# Fitting a nanobody to a Pyrococcus furiosus glycosyl transferase domain

How does a binder grip a surface where greasy side chains lie among positive charges? The site on this glycosyl transferase family 1 domain-containing protein from Pyrococcus furiosus offers proline, leucine, isoleucine and phenylalanine, bordered by lysine and arginine. A partner has to cover the nonpolar patches without stranding the charges away from water. Every structure and binding effect here is a model prediction, and experiments might show otherwise.

Target sequence: MSSEDIEGFKKKFNIRPDNFYLLGHSLTAVKMKAEGAKLLIRCLPSLPNNVYLLLSRNGRFIDALKQYAREIGVEDRVIFTGDLDNPHIATTVADIYTHITFGEGLPLALLEVMKIGKPIIASKIGGIPEAIRHPLEGILVENKAEDIIQRVEFLFQNPKIRRKMSVISRRAVEKRFSWRKTAFVLLKHFSKKPDK

Starting nanobody: QVQLQESGGGLVQPGGSLRLSCAASGSIPIILLMGWYRQAPGKQREQVATIYIFGEIEYADSVKGRFTISRDNAKNTVYLQMNSLKPEDTAVYYCNALAFTDDDDVVDSWGQGTQVTVSS

Structure prediction before any mutation:
Amino acid sequence: MSSEDIEGFKKKFNIRPDNFYLLGHSLTAVKMKAEGAKLLIRCLPSLPNNVYLLLSRNGRFIDALKQYAREIGVEDRVIFTGDLDNPHIATTVADIYTHITFGEGLPLALLEVMKIGKPIIASKIGGIPEAIRHPLEGILVENKAEDIIQRVEFLFQNPKIRRKMSVISRRAVEKRFSWRKTAFVLLKHFSKKPDK
Amino acid sequence: QVQLQESGGGLVQPGGSLRLSCAASGSIPIILLMGWYRQAPGKQREQVATIYIFGEIEYADSVKGRFTISRDNAKNTVYLQMNSLKPEDTAVYYCNALAFTDDDDVVDSWGQGTQVTVSS
């Protein structure tokens, strides 16, 4: 991924250095992920004016999310990128990843963000607490707007902690989750069969 | 540097109570968590209770309903109220704090430990 690709993305979506970007879990074709994105949009009015939400990929709930953002007056603070040729560009540009969802097994998308090394706020559900160690590998949160707002504001105000979390998150994945180990854990988690 | 001062351990009969306290001192800009671990002879150190920066609390299953962690933010002090003590609670109890320092470091600090003995 070249610096030219990153600069092209920033120009296309008017990404400015004085703004703060949350990347949401943007698989909007899945209702439980779309409800998470809606909750993040609901948080925006209570966050600093320069906080923006990036939502990548298309999905059947995109139009509903746009309508909701309009209804609460924050449509201009939500960036819908559509499908990206390289989905890691949005992750690279974002200041933090906000993995807010109402349903999750073992989250492969979360592990990919950890490999890139971004600060994470993630819902305390399903397999997420098994993937990250609170709070330095990622901050766990209840699916309540007040709780999410508090954690986003904490990271917004503490850039040195964000940098440390990025390093620790990446080291954690390199140590605990290889591709082989990740596949094995997923097979055990989803199969619900006794070990042979 | 973060230094942890523990107190409140001792000898108690089964069913009894003890209250541990742990005060953090030094240069402590942000405390991310404080809590208690314990280690019985021949065993690995295990989490007992932790209170996180945003007020979340975790307990080991073996102590839920009997132990209560609380924090006084003004004093950078954490307390562990231990009720209905059992012989299997006998261990050295260690205070732990994870703090973010002004030097862009995260410091994982441990107390010296305090002995809790529950004798029949």
């Amino acid at each position: 991924m070249s610096s030219e690709d990153i600069e092209g993305f920033k120009k296309k979506f008017n990404i400015r250095p004085d703004n703060f970007y949350l990347l949401g879990h943007s698989l909007t074709a899945v209702k439980m992920k779309a409800e998470g994105a809606k909750l993040l949009i609901r948080c925006l009015p209570s966050l600093p004016n320069n906080v923006y939400l990036l939502l990548s990929r298309n999905g059947r709930f995109i139009d509903a999310l746009k309508q909701y953002a309009r209804e609460i007056g924050v449509e201009d603070r939500v960036i819908f990128t559509g499908d990206l040729d390289n989905p890691h560009i949005a992750t690279t540009v974002a200041d933090i990843y906000t993995h807010i969802t109402f349903g999750e097994g073992l989250p492969l998308a979360l592990l990919e963000v950890m490999k890139i090394g971004k600060p994470i706020i993630a819902s305390k559900i399903g397999g997420i607490p098994e993937a990250i160690r609170h709070p330095l590998e990622g901050i766990l949160v209840e699916n309540k707007a007040e709780d999410i707002i508090q954690r986003v504001e904490f990271l917004f105000q503490n850039p040195k902690i964000r940098r440390k979390m990025s390093v620790i998150s990446r080291r954690a994945v390199e140590k605990r989750f290889s591709w082989r180990k990740t596949a094995f854990v997923l097979l055990k988690h989803f199969s619900k069969k006794p070990d042979k | 540097q973060v230094q942890l001062q523990e107190s409140g351990g001792g000898l108690v009969q089964p069913g009894g109570s003890l209250r541990l306290s742990c005060a953090a001192s030094g240069s402590i800009p942000i405390i991310l968590l404080m809590g208690w671990y314990r280690q019985a002879p021949g065993k690995q150190r295990e989490q007992v209770a932790t209170i996180y920066i945003f007020g979340e609390i975790e307990y080991a299953d073996s102590v839920k309903g009997r132990f209560t962690i609380s924090r006084d933010n003004a004093k950078n002090t954490v307390y562990l109220q231990m009720n209905s003590l059992k012989p299997e609670d006998t261990a050295v109890y260690y205070c732990n704090a994870l703090a973010f320092t002004d030097d862009d470091d995260v410091v994982d600090s441990w107390g010296q430990g305090t002995q809790v003995t529950v004798s029949s």

Residues are numbered sequentially along each chain, not by an antibody scheme. Each variant is built on, and compared with, the best design so far, called the incumbent. Edits always concern nanobody residues.

## L98->N

L98, in CDR3, rests against L136 in a target loop. Carrying L98->N, the binder is predicted to interact more strongly than the starting design, and this variant becomes the incumbent.

N98 makes no consistent target contact, while the binder's E56 gains one with target H134. Giving up a nonpolar contact does not explain the gain, though the loops may settle more favorably.

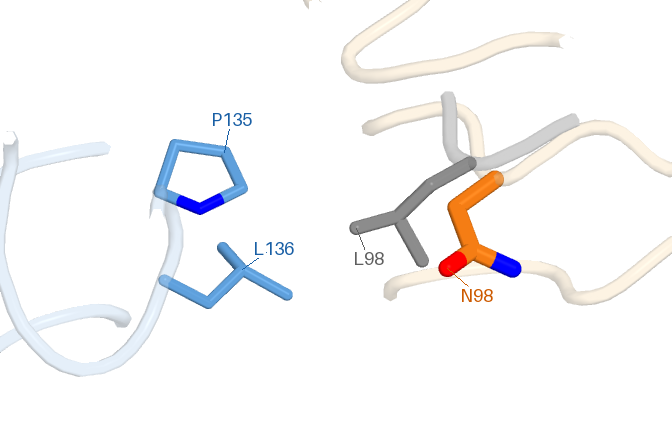
L98->N near target P135 and L136, with the old side chain gray, the new one orange and target residues blue. The close-ups each come from a single predicted structure, whose polar contacts are dashed; the text follows the consensus of the predictions, so the two can differ.

## Y52->L/F100->K/D105->N

Y52 in CDR2 lies against target H134 and P135. In CDR3, F100 covers target K160, I161 and K164, and D105 grazes K164. The model indicates that Y52->L/F100->K/D105->N probably impairs recognition severely.

No reliable bound arrangement emerges. Placing a lysine between target lysines while removing a nearby acid plausibly causes repulsion, but the loss of either aromatic ring could also matter.

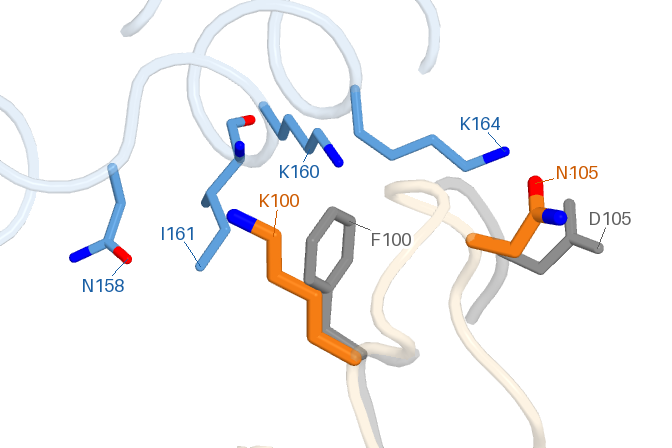
F100->K and D105->N laid onto the incumbent's pose, near target K160, I161 and K164.

## I30->N

In the incumbent, I30 of CDR1 touches target I161. Swapped in, I30->N sharply reduces predicted binding.

The model can no longer place the binder with confidence. This lone edit suggests that position 30 needs nonpolar character: an amide pressed against hydrocarbon gives up water without gaining hydrogen bonds.

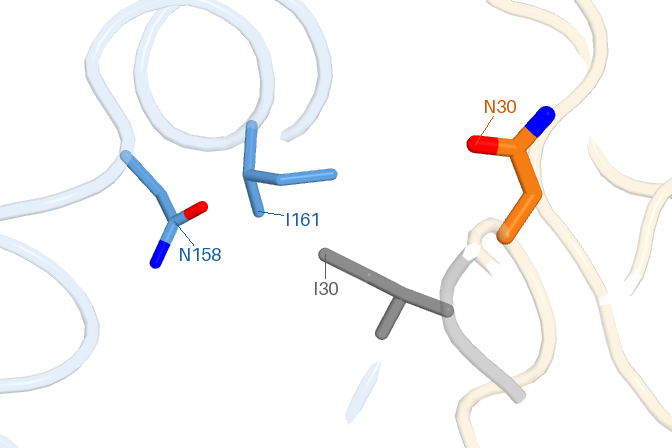
I30->N beside target N158 and I161.

## I53->V/V106->D

I53 in CDR2 meets target F154, and V106 in CDR3 meets target L136 and K164. The computed consequence of I53->V/V106->D for complex formation is a large loss.

The binding geometry becomes uncertain. Aspartate might seem a good partner for K164, but it would also put a charge against L136. That is a likely cost, although the shorter side chain at 53 may contribute.

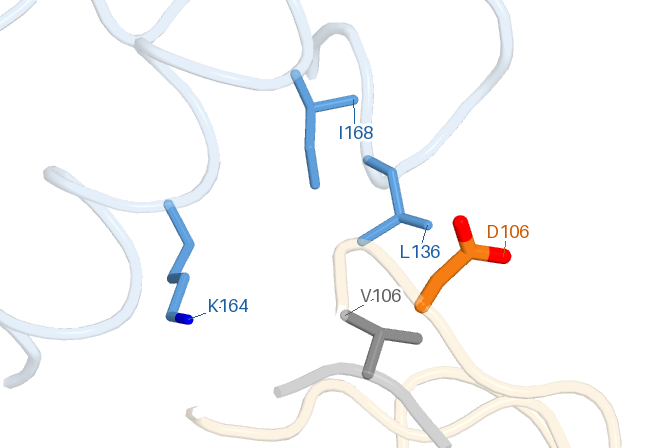
V106->D near target L136, K164 and I168.

## I30->L/D102->N

I30 again starts against target I161, while D102 in CDR3 only brushes target K160. Should I30->L/D102->N be made, recognition is expected to continue about unaltered, so the incumbent stays.

L30 touches target F154 instead, and N102 has no lasting contact. Leucine apparently preserves the nonpolar character that asparagine lacked at 30, and the charge at 102 seems dispensable in this pairing.

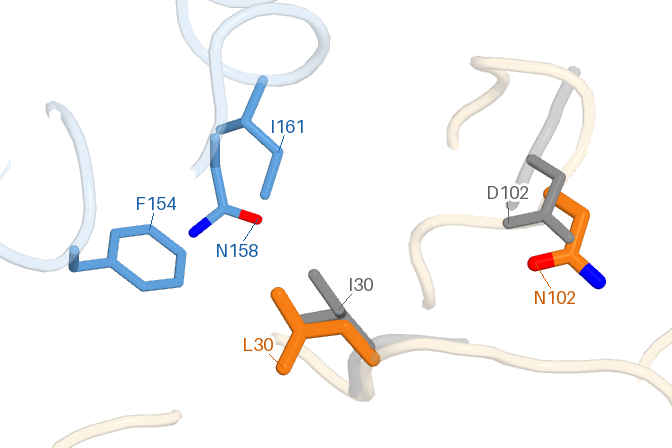
I30->L and D102->N, with target F154, N158 and I161.

## F100->Y/D102->W/V106->I

These CDR3 positions face the target's lysines: F100 lies over K160, I161 and K164, D102 skims K160, and V106 touches L136 and K164. Benchmarked against the incumbent, F100->Y/D102->W/V106->I ranks lower for predicted binding.

The model finds no dependable placement. Each edit adds bulk, so crowding is possible, but none can be singled out.

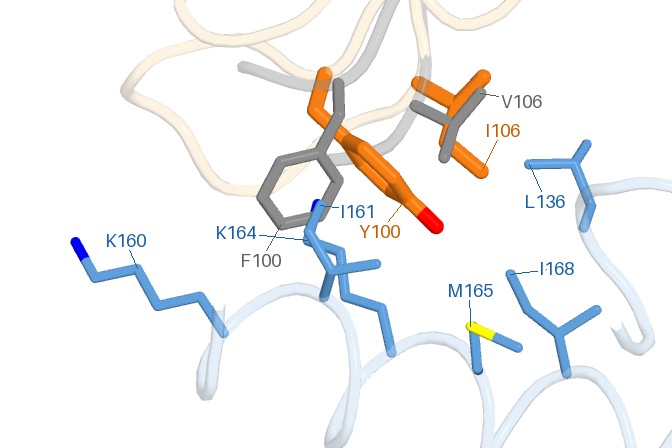
F100->Y and V106->I among target L136, K160, I161, K164 and I168.

## Y52->R/F54->I

Y52 sits against target H134 and P135, while F54 nestles among target I139, Q150, R151 and F154. Carrying Y52->R/F54->I, the binder forms a far weaker modelled interaction than the incumbent does.

Its position on the target is unresolved. Isoleucine probably cannot fill the space of a flat ring, and arginine adds positive charge to a loop facing R151. Either could be responsible.

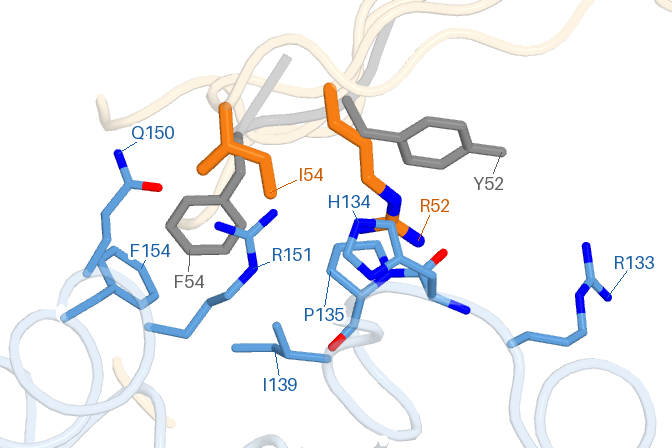
F54->I and Y52->R laid onto the incumbent's pose, near target H134, P135, I139, R151 and F154.

## F100->S/D104->A

F100 covers target K160, I161 and K164. Its CDR3 neighbor D104 touches K160 and forms a salt bridge with target R163. According to the model, F100->S/D104->A probably does major harm to recognition.

No convincing complex results. The small replacements remove nonpolar surface and a charge pair together, which likely leaves CDR3 little to hold this helix with.

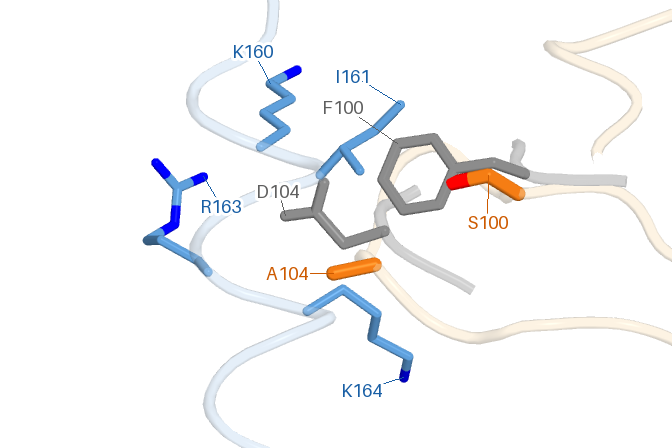
D104->A and F100->S laid onto the incumbent's pose, beside target K160, I161, R163 and K164.

## E56->K/D105->G

E56 in CDR2 touches and hydrogen-bonds to target H134, and forms a salt bridge with target R151. D105 lightly contacts target K164. Introduced into the incumbent, E56->K/D105->G greatly impairs predicted binding.

The model cannot settle on a binding mode. Reversing the charge at 56 would turn attraction to R151 into repulsion, although glycine may also loosen CDR3.

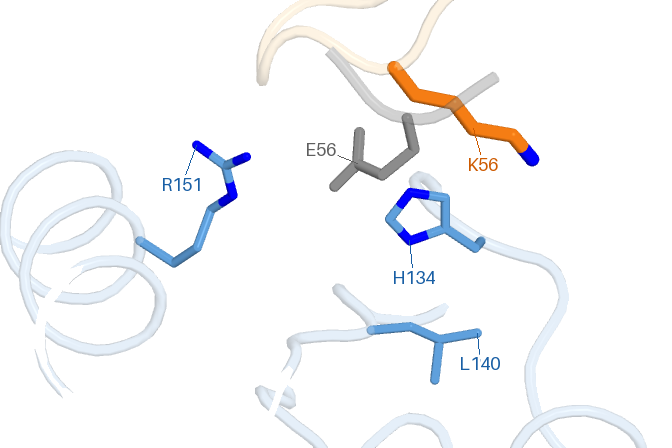
E56->K near target H134, L140 and R151.

## F100->W

The phenyl ring of F100 spans target K160, I161 and K164. For complex formation, the predicted effect of F100->W is a gain, making this variant the incumbent.

The binder shifts. W100 hydrogen-bonds to the backbone of target L136 and lies against L136, I161, K164, M165 and I168. The indole's larger face and NH donor, which phenylalanine lacks, probably explain the benefit.

Elsewhere, binder I30, L32 and F54 gain contacts with target K160, P135 and H134, respectively. Binder F54, E56 and D104 lose their packing against target Q150, H134 and K160, respectively.

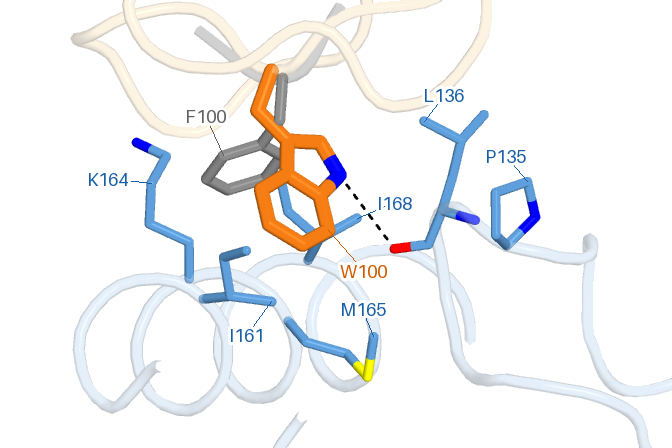
F100->W, with the old binder laid onto the new pose, among target L136, I161, K164, M165 and I168.

## P29->K/L32->F/W100->F

In CDR1, P29 has no persistent target contact and L32 touches target P135 and L136. W100 holds its new contacts, including the hydrogen bond to L136. If P29->K/L32->F/W100->F is made, recognition is predicted to improve, and all three edits are carried forward.

The binder shifts again. F32 reaches target I161 as well as P135 and L136, while F100 returns to K160 and I161. Binder I30 moves from K160 to F154, D104 forms a salt bridge with K160, and F54 leaves H134 and P135.

The ring at 32 may supply some of the coverage that tryptophan provided, though its effect is not isolated. K29 sits near target K160, a like-charge pairing that offers no obvious benefit.

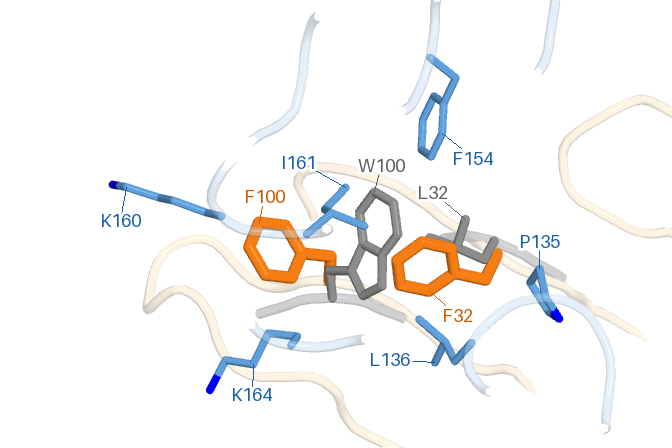
W100->F and L32->F, with the old binder laid onto the new pose, near target P135, L136, K160 and I161.

## L33->N/D108->E

L33 in CDR1 only skims target H134 and P135, and D108 in CDR3 makes no regular contact. Set against the incumbent, L33->N/D108->E ranks higher for predicted binding and takes its place.

N33 just brushes P135, and E108 remains unengaged. The contacts do not explain this improvement.

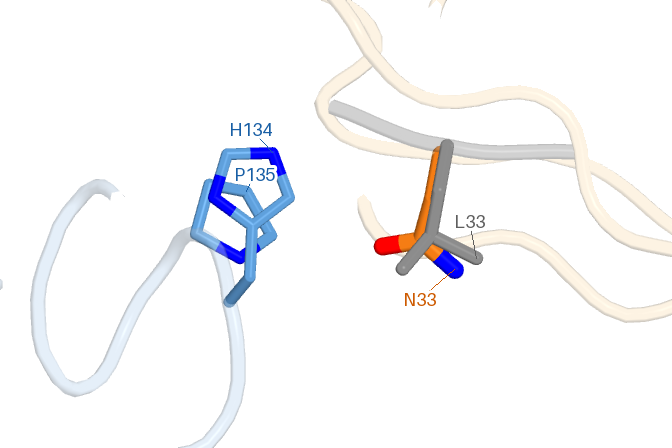
L33->N beside target H134 and P135.

## I53->F

I53 now touches both P135 and F154 of the target. With I53->F, the modelled interaction is weaker than the incumbent's.

F53 keeps F154 but loses P135, and the binder's F32 loses P135 too. The larger ring probably disturbs the shared fit of CDR1 and CDR2 around that proline.

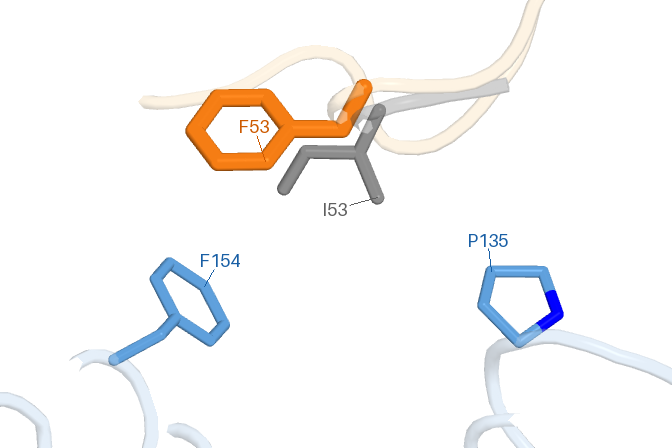
I53->F near target P135 and F154.

## Y52->R/D104->I

Y52 contacts target H134 and P135. D104 lies against target K160, forms a salt bridge with it, and makes a backbone hydrogen bond to target K164. In the model, Y52->R/D104->I probably impairs recognition.

R52 keeps only H134. I104 touches K160, I161 and K164, but the polar bonds are gone. Binder F100 moves from K160 toward L136 and K164, F32 loses I161, and K29 draws away from K160. The new nonpolar contacts apparently fail to repay these losses, though the two edits cannot be separated.

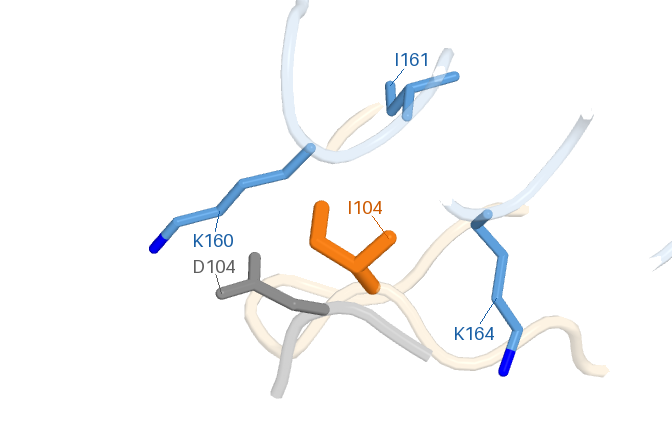
D104->I beside target K160, I161 and K164.

## I30->Y/F100->P

I30 rests on target F154, and F100 on target K160 and I161. Swapped into the incumbent, I30->Y/F100->P causes a steep drop in predicted binding.

No trustworthy complex is found. Proline removes the aromatic face and constrains the CDR3 backbone, while tyrosine may be too large or polar for position 30.

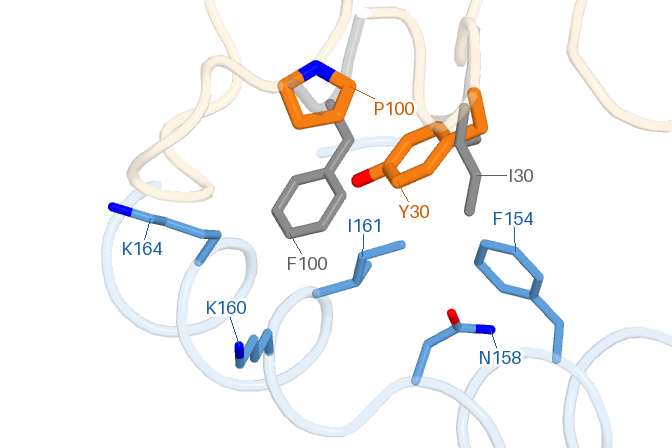
I30->Y and F100->P laid onto the incumbent's pose, near target F154, K160 and I161.

## V106->I

V106 touches target L136, K164 and I168. The computed result of V106->I is essentially no difference in complex formation, and valine is retained.

I106 keeps L136 and K164 but not I168. Binder F32 gains target F154, and K29 moves away from K160. The position seems to accept either branched nonpolar residue, which hints that the earlier F100->Y/D102->W/V106->I loss arose from its other edits, although the background differed.

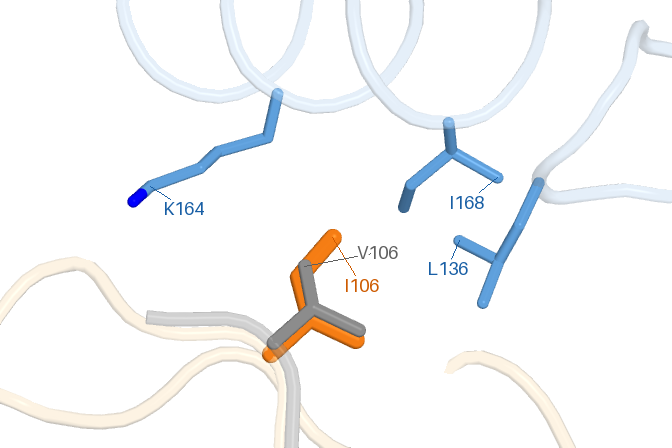
V106->I among target L136, K164 and I168.

## F100->R/D104->L/D105->S

F100 covers target K160 and I161. D104 pairs with K160 and makes a backbone hydrogen bond to K164, while D105 now forms a salt bridge with K164. Should F100->R/D104->L/D105->S be made, recognition is expected to deteriorate greatly.

The binder has no well-defined placement. Removing both acids and replacing the ring with a cation probably sets CDR3 against the positive helix it faces.

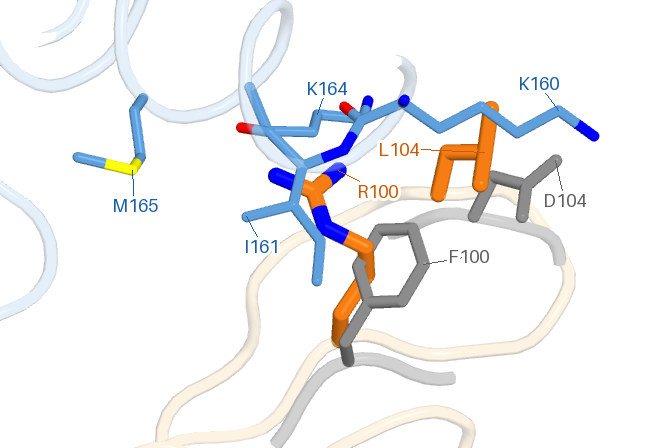
F100->R and D104->L laid onto the incumbent's pose, near target K160, I161, K164 and M165.

## Y52->D/F54->P

Y52 lies along target H134 and P135, and F54 among target I139, Q150, R151 and F154. Compared with the incumbent, Y52->D/F54->P ranks far lower for predicted binding.

The bound orientation is again uncertain. CDR2 loses both rings, and proline may distort its turn. An added acid evidently does not compensate, even at this positive site.

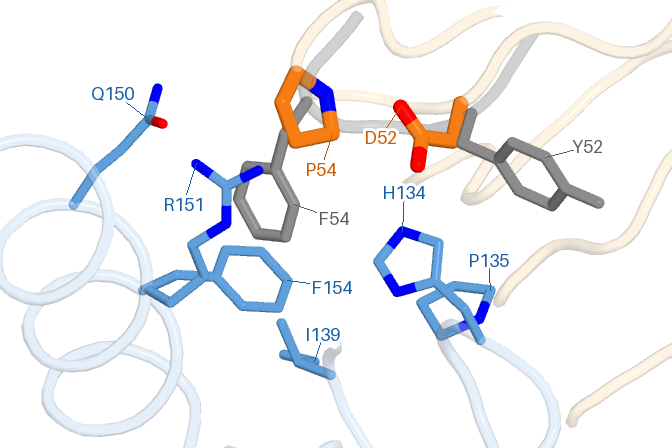
F54->P and Y52->D laid onto the incumbent's pose, near target H134, P135, I139, R151 and F154.

## The best design

The overall best carries P29->K/L32->F/L33->N/L98->N/D108->E, with position 100 back at phenylalanine. Its predicted binding is far better than the starting design's, and its interface is modelled with confidence. In this complex, N98 does touch target L136.

Final nanobody: QVQLQESGGGLVQPGGSLRLSCAASGSIKIIFNMGWYRQAPGKQREQVATIYIFGEIEYADSVKGRFTISRDNAKNTVYLQMNSLKPEDTAVYYCNANAFTDDDDVVESWGQGTQVTVSS

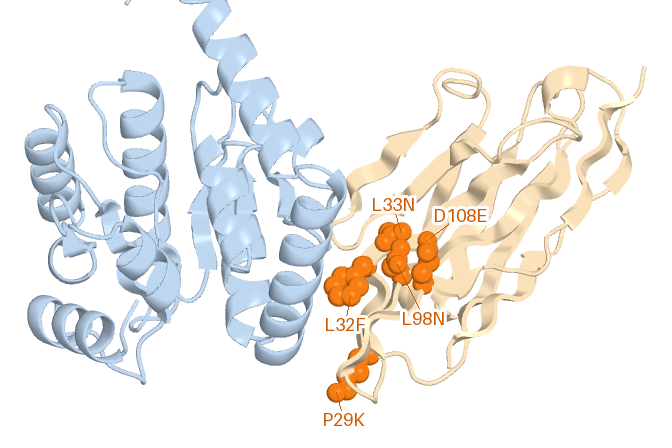
The final complex, with the target pale blue, the binder pale orange and side chains that differ from the start shown as orange spheres.

## What this target wants

The predictions favor nonpolar side chains over the target's P135, L136, F154 and I161. Aromatic binder residues provide much of that cover: F32 across P135, L136 and I161, Y52 at H134 and P135, F54 between I139, R151 and F154, and phenylalanine or tryptophan at 100, depending on the CDR1 sequence. Aliphatic residues suit the remaining spaces: isoleucine or leucine at 30, isoleucine at 53, and valine or isoleucine at 106.

Around this core, the model favors acids facing the target's positive charges, with E56 at R151, D104 at K160 and D105 at K164. Support for these acids, and for the rings at 32, 52 and 54, comes from contacts and combined edits, so their individual worth is uncertain. Asparagine at 98 is favored, as is N33 together with E108, for reasons the contacts leave unclear.

The clearest things to avoid are asparagine at 30 and phenylalanine at 53. The predictions also disfavor combinations that strip the rings from 52, 54 or 100, remove the paired acids, put a charge at 106, or bring positive charge to 52, 56 or 100.